# Fitting a two-helix minibinder to an Actinomadura globin

A site rich in leucine, valine and aromatic side chains poses a problem of fit: a binder must cover its nonpolar surface without crowding it, while accommodating the charged and polar groups scattered among those residues. The target here, a globin domain-containing protein from Actinomadura, presented such a site to a 63-residue minibinder. All structures and outcomes below are computed predictions, with no affinity measurements behind them.

Target sequence: MMLVDPQKLKDNFALVAVNGVDVAEYFYADLFAREPQLRSLFPAGMSKQHEVLLGALSEIVSTVDDQDELVPFLRDLGRRHHDFGVLDEHYAPVGASLIATLAYFTGPGWTEDLERDWRAAYGLVAKVMSDAATELVS

Starting binder: NPIKYLKFYLFIPFIFRQLFRLINFLVENEDDDDDDAFEEFLERMKREFRFFLKFTDELEKRQ

Structure prediction before any mutation:
Amino acid sequence: MMLVDPQKLKDNFALVAVNGVDVAEYFYADLFAREPQLRSLFPAGMSKQHEVLLGALSEIVSTVDDQDELVPFLRDLGRRHHDFGVLDEHYAPVGASLIATLAYFTGPGWTEDLERDWRAAYGLVAKVMSDAATELVS
Amino acid sequence: NPIKYLKFYLFIPFIFRQLFRLINFLVENEDDDDDDAFEEFLERMKREFRFFLKFTDELEKRQ
Repeated sequence: MMLVDPQKLKDNFALVAVNGVDVAEYFYADLFAREPQLRSLFPAGMSKQHEVLLGALSEIVSTVDDQDELVPFLRDLGRRHHDFGVLDEHYAPVGASLIATLAYFTGPGWTEDLERDWRAAYGLVAKVMSDAATELVS
Repeated sequence: NPIKYLKFYLFIPFIFRQLFRLINFLVENEDDDDDDAFEEFLERMKREFRFFLKFTDELEKRQ
């Protein structure tokens, strides 16, 4: 089991989330400042992307929950390989932008302990997803 | 073409959703005796991401 204080992380995000879509706007502005080359992969208008991210952060909307229609389709797909290498280089800047966004909206209550725990939780998720992509290719 | 880069478009919402699912799992399972439950949770996360990658790859190719 990870050594983080998960209730503190949950409470911190609840505080940040009262800022609504501004959180998503800040996150993407910060991400594109870090990684300008990513901007061209997103539409000129970002309002839909902000709503999708807000939904994911608040668990309101998921675009991948409709598995009953997807499982039979994917079984018939065969042995196609996915291009997973491009996503590996993006985990670090995405995490950095998340941390910066949480710190910004948390304000004076942001602590080194809170940052450490957020980094640990994100790092685990990123590692699990990176491992899953590697296992799929093999 | 937005469908060509579907993995990037949906990747960020997906990873954050998994992050919050992890946090909620840890809140509900703070006991150390749930190592099997934690490993099962991680394996589910891997399965969901592989499903996400296969789904988005198929949509990108069908454009």

In each round, a script made one or more swaps in the working design, the best binder found up to that point.

## Round 1: Arg17 to Tyr

Swapping Arg17 to Tyr in the binder's first helix left predicted affinity about the same. Arginine had only grazed target Ala56 and Ser62, whereas tyrosine lay against target Leu70 in a shifted pose. The new contact brought no net benefit, and the starting binder remained the working design.

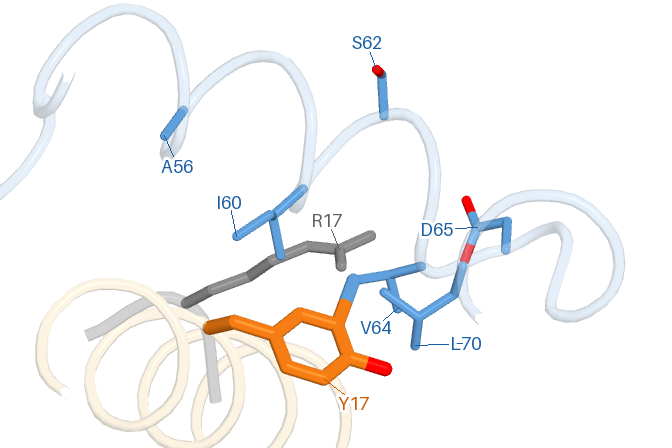
Arg17 to Tyr near target Ala56, Ser62 and Leu70, with the old side chain gray, the new one orange and target residues blue. The close-ups each come from a single predicted structure, whose polar contacts are dashed; a bond that most other predictions lack is treated as absent in the text.

## Round 2: Lys46 to Tyr

With Lys46 to Tyr, in the second helix, predicted affinity fell. Lysine had rested on target Val128 and Ala132 and formed a salt bridge with Glu135. Tyrosine still met target Ala132 but left Val128 and offered Glu135 only a neutral hydrogen bond. Losing the charge pair probably outweighed a new hydrogen bond from binder Arg50 to the target backbone, and lysine was retained.

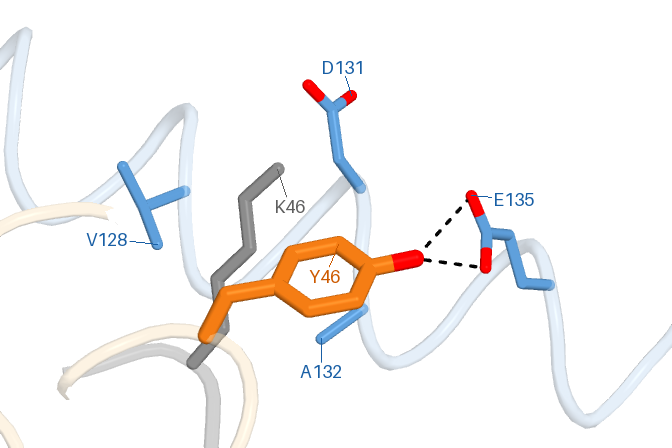
Lys46 to Tyr beside target Val128, Ala132 and Glu135.

## Round 3: Tyr9 to Ile

Tyr9 to Ile, in the first helix, made little difference to predicted affinity and was not adopted. Isoleucine preserved contact with target Phe42 and the backbone hydrogen bond to Gln49, exchanged Pro43 for Leu41, and lost the side-chain bond to Gln49. Either that bond mattered little, or a new salt bridge between binder Arg17 and target Glu59 compensated.

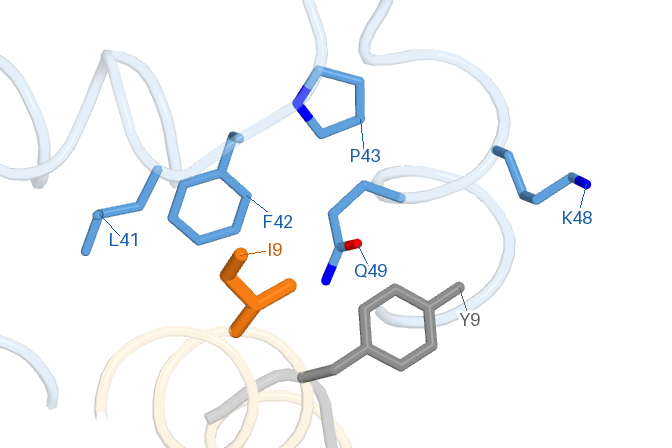
Tyr9 to Ile among target Leu41, Phe42, Pro43 and Gln49.

## Round 4: Pro13 to Leu

Pro13 to Leu was neither favored nor disfavored by the calculation. This first-helix position moved from target Val52 to Leu53 as the pose shifted. Binder Tyr9 lost its backbone bond to target Gln49, and binder Ile12 left target Val94. Leucine usually suits a helix better than proline, but these losses may have cancelled any advantage. Proline stayed.

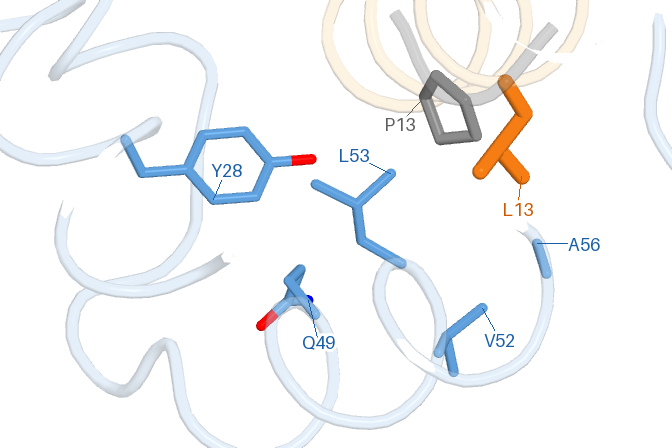
Pro13 to Leu near target Gln49, Val52 and Leu53.

## Round 5: Asp35 to Glu, Phe38 to Asn and Glu58 to Gln

Together, Asp35 to Glu, Phe38 to Asn and Glu58 to Gln were predicted to destabilize the complex and were discarded. On the second helix, Phe38 had covered target Met1 and Leu124, while binder Glu58 had touched target Phe73. The pose shifted, and neither replacement held a contact; position 35 had none before or after. Loss of the aromatic ring was a plausible cause, though it was not tested alone.

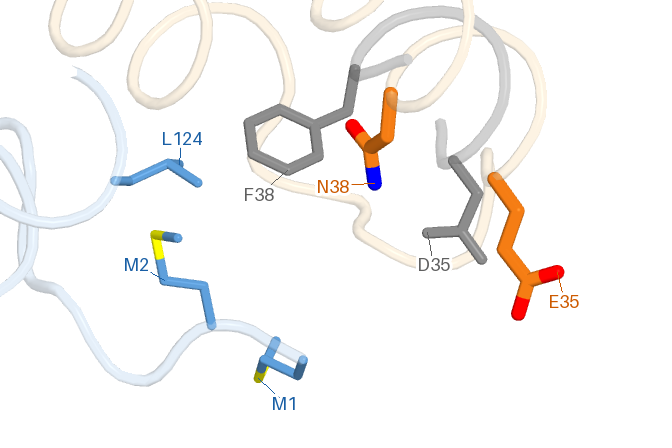
Phe38 to Asn and Asp35 to Glu, with target Met1, Met2 and Leu124.

## Round 6: Ile23 to Glu

After Ile23 to Glu, predicted affinity fell sharply. The first-helix isoleucine had nestled against target Leu9, Lys10 and Trp118, and the variant could not be placed reliably on the target. Burying a carboxylate among largely nonpolar groups probably cost too much, even with a lysine nearby. Isoleucine was kept.

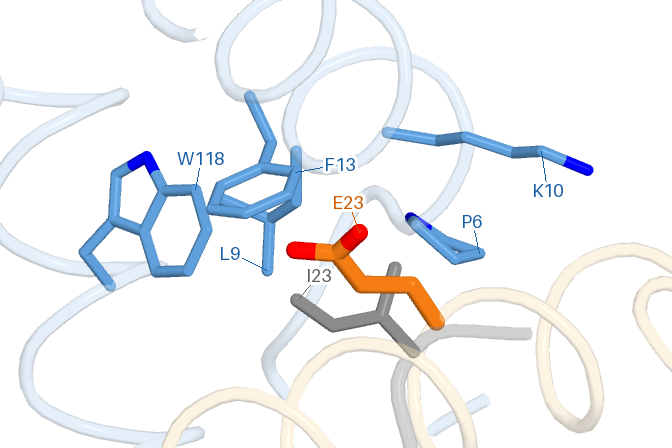
The site of Ile23 to Glu, with target Leu9, Lys10 and Trp118.

## Round 7: Tyr9 to Leu, Arg21 to Tyr and Lys61 to Ile

Tyr9 to Leu, Arg21 to Tyr and Lys61 to Ile made the design less likely to bind, by the model. Leucine touched target Gln49 but gave up the hydrogen bonds to it, along with contact with Phe42 and Pro43. Binder position 21, previously free, merely brushed target Val64, Asp65 and Asp66. Removing binder Lys61 relieved a like-charge approach to target Arg80, yet the losses at position 9 may have weighed more. None was carried forward.

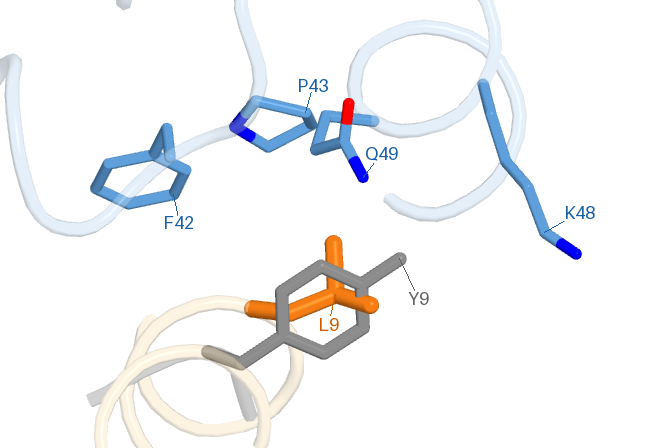
Tyr9 to Leu beside target Phe42, Pro43 and Gln49.

## Round 8: Phe49 to Leu

Phe49 to Leu, in the second helix, decreased predicted affinity. Both side chains met target Met129, but with leucine the pose shifted and binder Phe11 lost its own contact with that methionine. The larger ring may have supported the neighboring packing, and it remained in the working design.

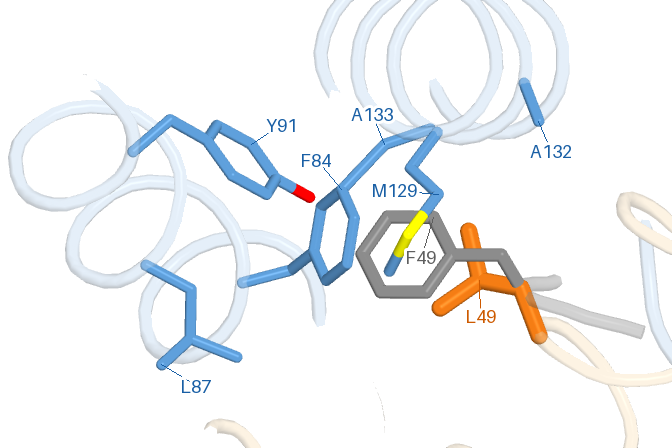
Phe49 to Leu near target Leu87, Tyr91 and Met129.

## Round 9: Glu30 to Gly

Under Glu30 to Gly, predicted affinity held roughly steady. This residue in the binder's loop lost contact with target Pro6, while binder Phe20 gained one with target Ile60. The loop contact appeared dispensable, but the working design was left as it was.

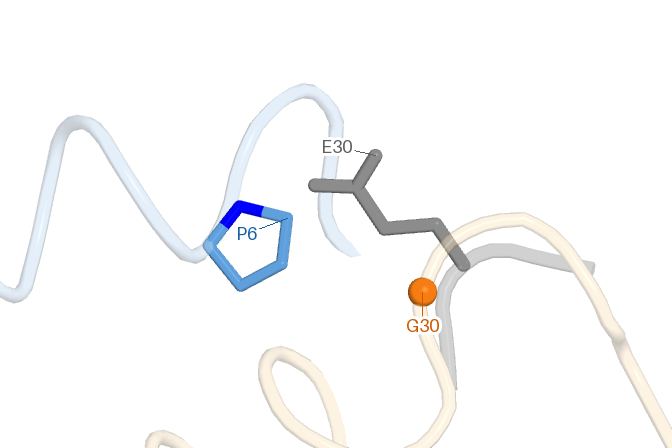
Glu30 to Gly next to target Pro6.

## Round 10: Asp57 to Glu

Asp57 to Glu left predicted affinity essentially unchanged and was not retained. The second-helix aspartate had no persistent partner, and the longer glutamate only skimmed target His81 and His82, apparently too lightly to matter. Binder Phe20 again reached target Ile60 without evident benefit.

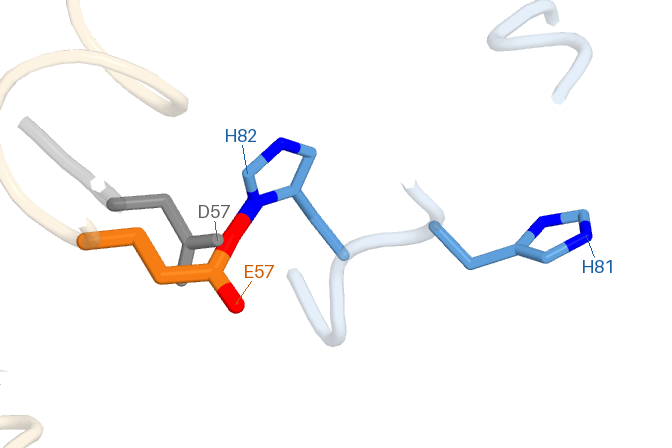
Asp57 to Glu near target His81 and His82.

## Round 11: Arg50 to Tyr

With Arg50 to Tyr, predicted affinity rose, giving a new working design. On the second helix, arginine had contacted target Ala132 and Leu136 and paired with Glu135. Tyrosine surrendered the salt bridge but kept the packing, extended it to target Leu70 and Leu74, and hydrogen-bonded to the Ala132 backbone. A ring with a polar tip probably suited this leucine-rich patch better than a charge did. The pose also shifted, and binder Tyr9 lost its backbone bond to target Gln49.

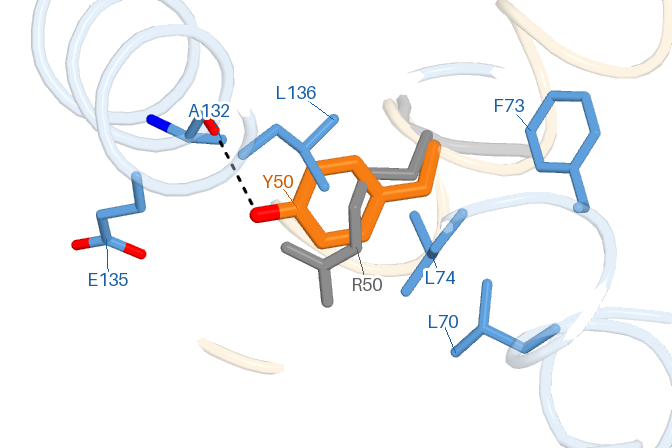
Arg50 to Tyr among target Leu70, Leu74, Ala132 and Leu136, with the old binder laid onto the new pose.

## Round 12: Phe11 to Trp, Phe49 to Tyr and Lys54 to Phe

Phe11 to Trp, Phe49 to Tyr and Lys54 to Phe were jointly predicted to stabilize the complex, and all entered the working design. On the first helix, the larger tryptophan kept target Leu87 and Tyr91 and added His90, Val94 and Met129. Binder Tyr49 stayed on target Met129, trading contact with Leu87 and Ala132 for a hydrogen bond to Tyr91. Binder position 54 lost a salt bridge to target Glu69 but now covered Leu77 as well as Phe73. Broader aromatic packing could explain the gain, although no single swap could be credited.

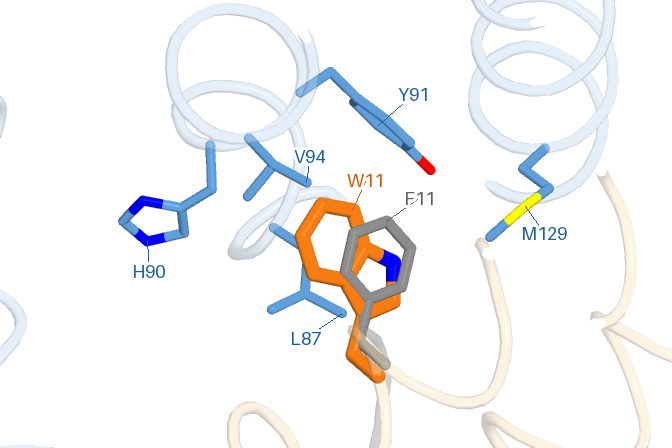
Phe11 to Trp among target Leu87, His90, Tyr91, Val94 and Met129.

## Round 13: Pro13 to Gln

Pro13 to Gln increased predicted affinity and was carried forward. Proline by then lay against target Leu54; glutamine instead hydrogen-bonded to target Tyr28. Binder Tyr5 gained target His50, although some packing lapsed, including that of binder Trp11 on target Val94. Since leucine had made no difference here, the polar bond seemed a better explanation than proline removal alone, though leucine had been tried in an earlier pose.

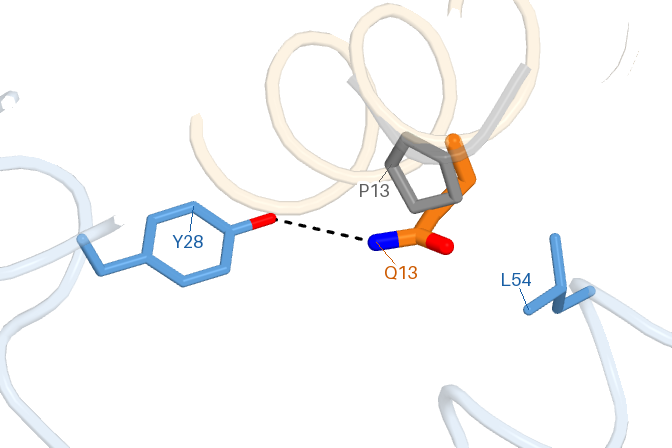
Pro13 to Gln with target Tyr28 and Leu54.

## Round 14: Tyr9 to Ile, Arg44 to Met and Met45 to Tyr

The combination of Tyr9 to Ile, Arg44 to Met and Met45 to Tyr was strongly disfavored by the calculation and was dropped. Isoleucine kept target Phe42 and Leu54 but lost Tyr28 and Met46. On the binder's second helix, position 44 forfeited its salt bridge to target Asp65, and position 45 held target Val128 but left Val125. New contacts elsewhere did not compensate. Isoleucine had been tolerated in round 3, but among different neighbors, so any of these swaps could have contributed.

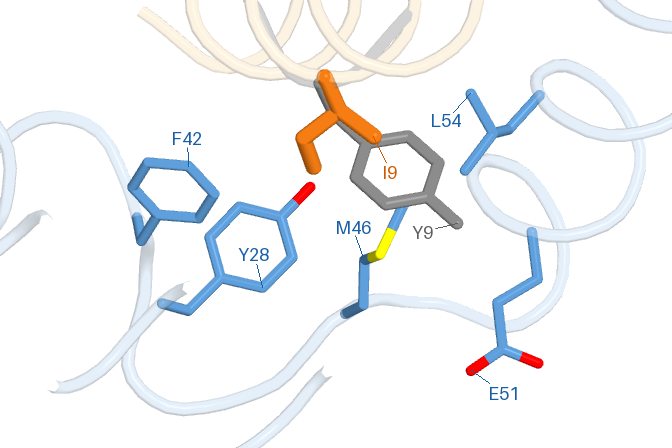
Tyr9 to Ile among target Tyr28, Phe42, Met46 and Leu54.

## Round 15: Lys4 to Leu, Tyr5 to Lys and Leu19 to Tyr

When Lys4 to Leu, Tyr5 to Lys and Leu19 to Tyr were combined in the first helix, predicted affinity decreased steeply, and the swaps were rejected. Binder Lys4 and Tyr5 had both touched target Leu41, with the tyrosine also meeting Phe42 and hydrogen-bonding to His50. Binder Leu19 had fitted among target Trp118, Ala121 and Val125. Crowding at position 19 or loss of the ring at position 5 might have been responsible, but no trustworthy pose emerged to distinguish them.

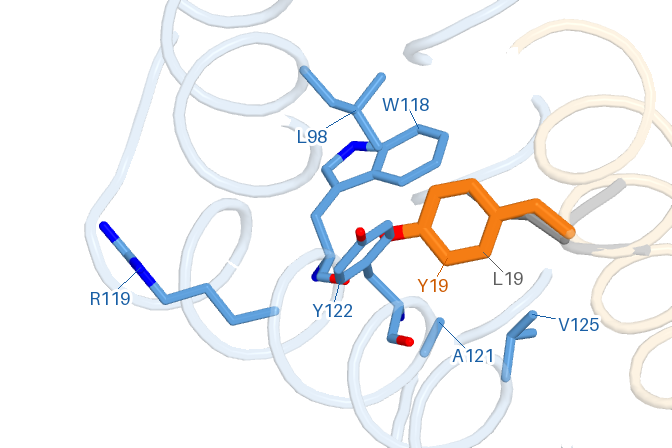
Leu19 to Tyr near target Trp118, Ala121 and Val125, with the variant laid onto the earlier design's pose.

## Round 16: Arg17 to Tyr

Arg17 to Tyr, repeated on the current working design, again produced no appreciable change in predicted affinity. Arginine had lightly touched target Ser58 and Ser62, whereas tyrosine settled against Val61. Gains and losses elsewhere, including binder Tyr9 leaving target Met46, may have balanced out. Arginine stayed.

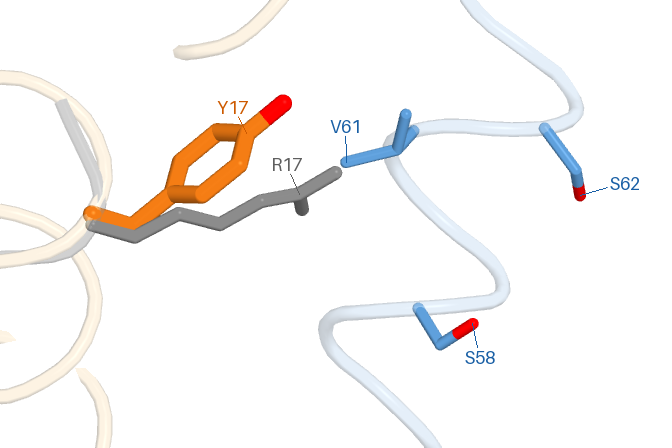
Arg17 to Tyr beside target Ser58, Val61 and Ser62.

## The resulting design

The best design overall came from round 13 and carried Phe11 to Trp, Pro13 to Gln, Phe49 to Tyr, Arg50 to Tyr and Lys54 to Phe. Its predicted affinity was far above that of the starting binder, and its interface was modelled with confidence.

Final binder: NPIKYLKFYLWIQFIFRQLFRLINFLVENEDDDDDDAFEEFLERMKREYYFFLFFTDELEKRQ

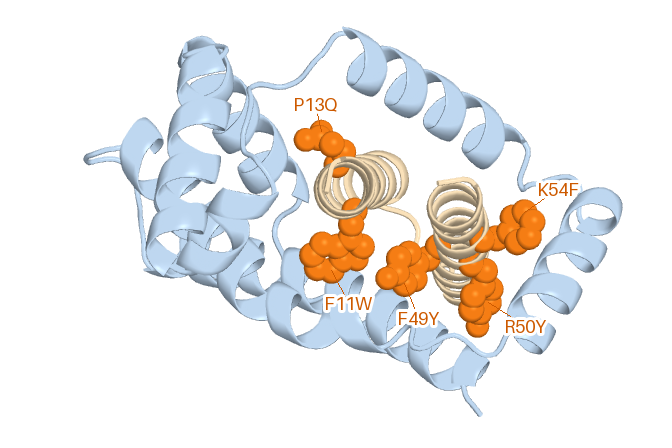
The final complex, with the target pale blue, the binder pale orange and side chains that differ from the start as orange spheres.

## What this target asks of a binder

The predictions favored a broad nonpolar face spanning both binder helices. On the first, Ile12, Ile15, Phe16, Leu19 and Ile23 covered a surface running from target Phe27 and Val94 to Trp118, although of these only position 23 was tested alone. On the second, tyrosine was favored at position 50, against target Leu74, Ala132 and Leu136. The binder aromatics Trp11, Tyr49 and Phe54 were favored as a set.

Polar side chains were favored where they had a partner: binder Gln13 with target Tyr28, and binder Lys46 with target Glu135. The swaps tried at binder positions 17, 30 and 57 made little difference.

The calculations argued against an acid at binder position 23, leucine in place of the ring at 49, and tyrosine in place of the charge at 46. With less certainty, because the swaps came in groups, they also discouraged removing binder Tyr5, Tyr9, Phe38 or Arg44, or enlarging Leu19 or Met45.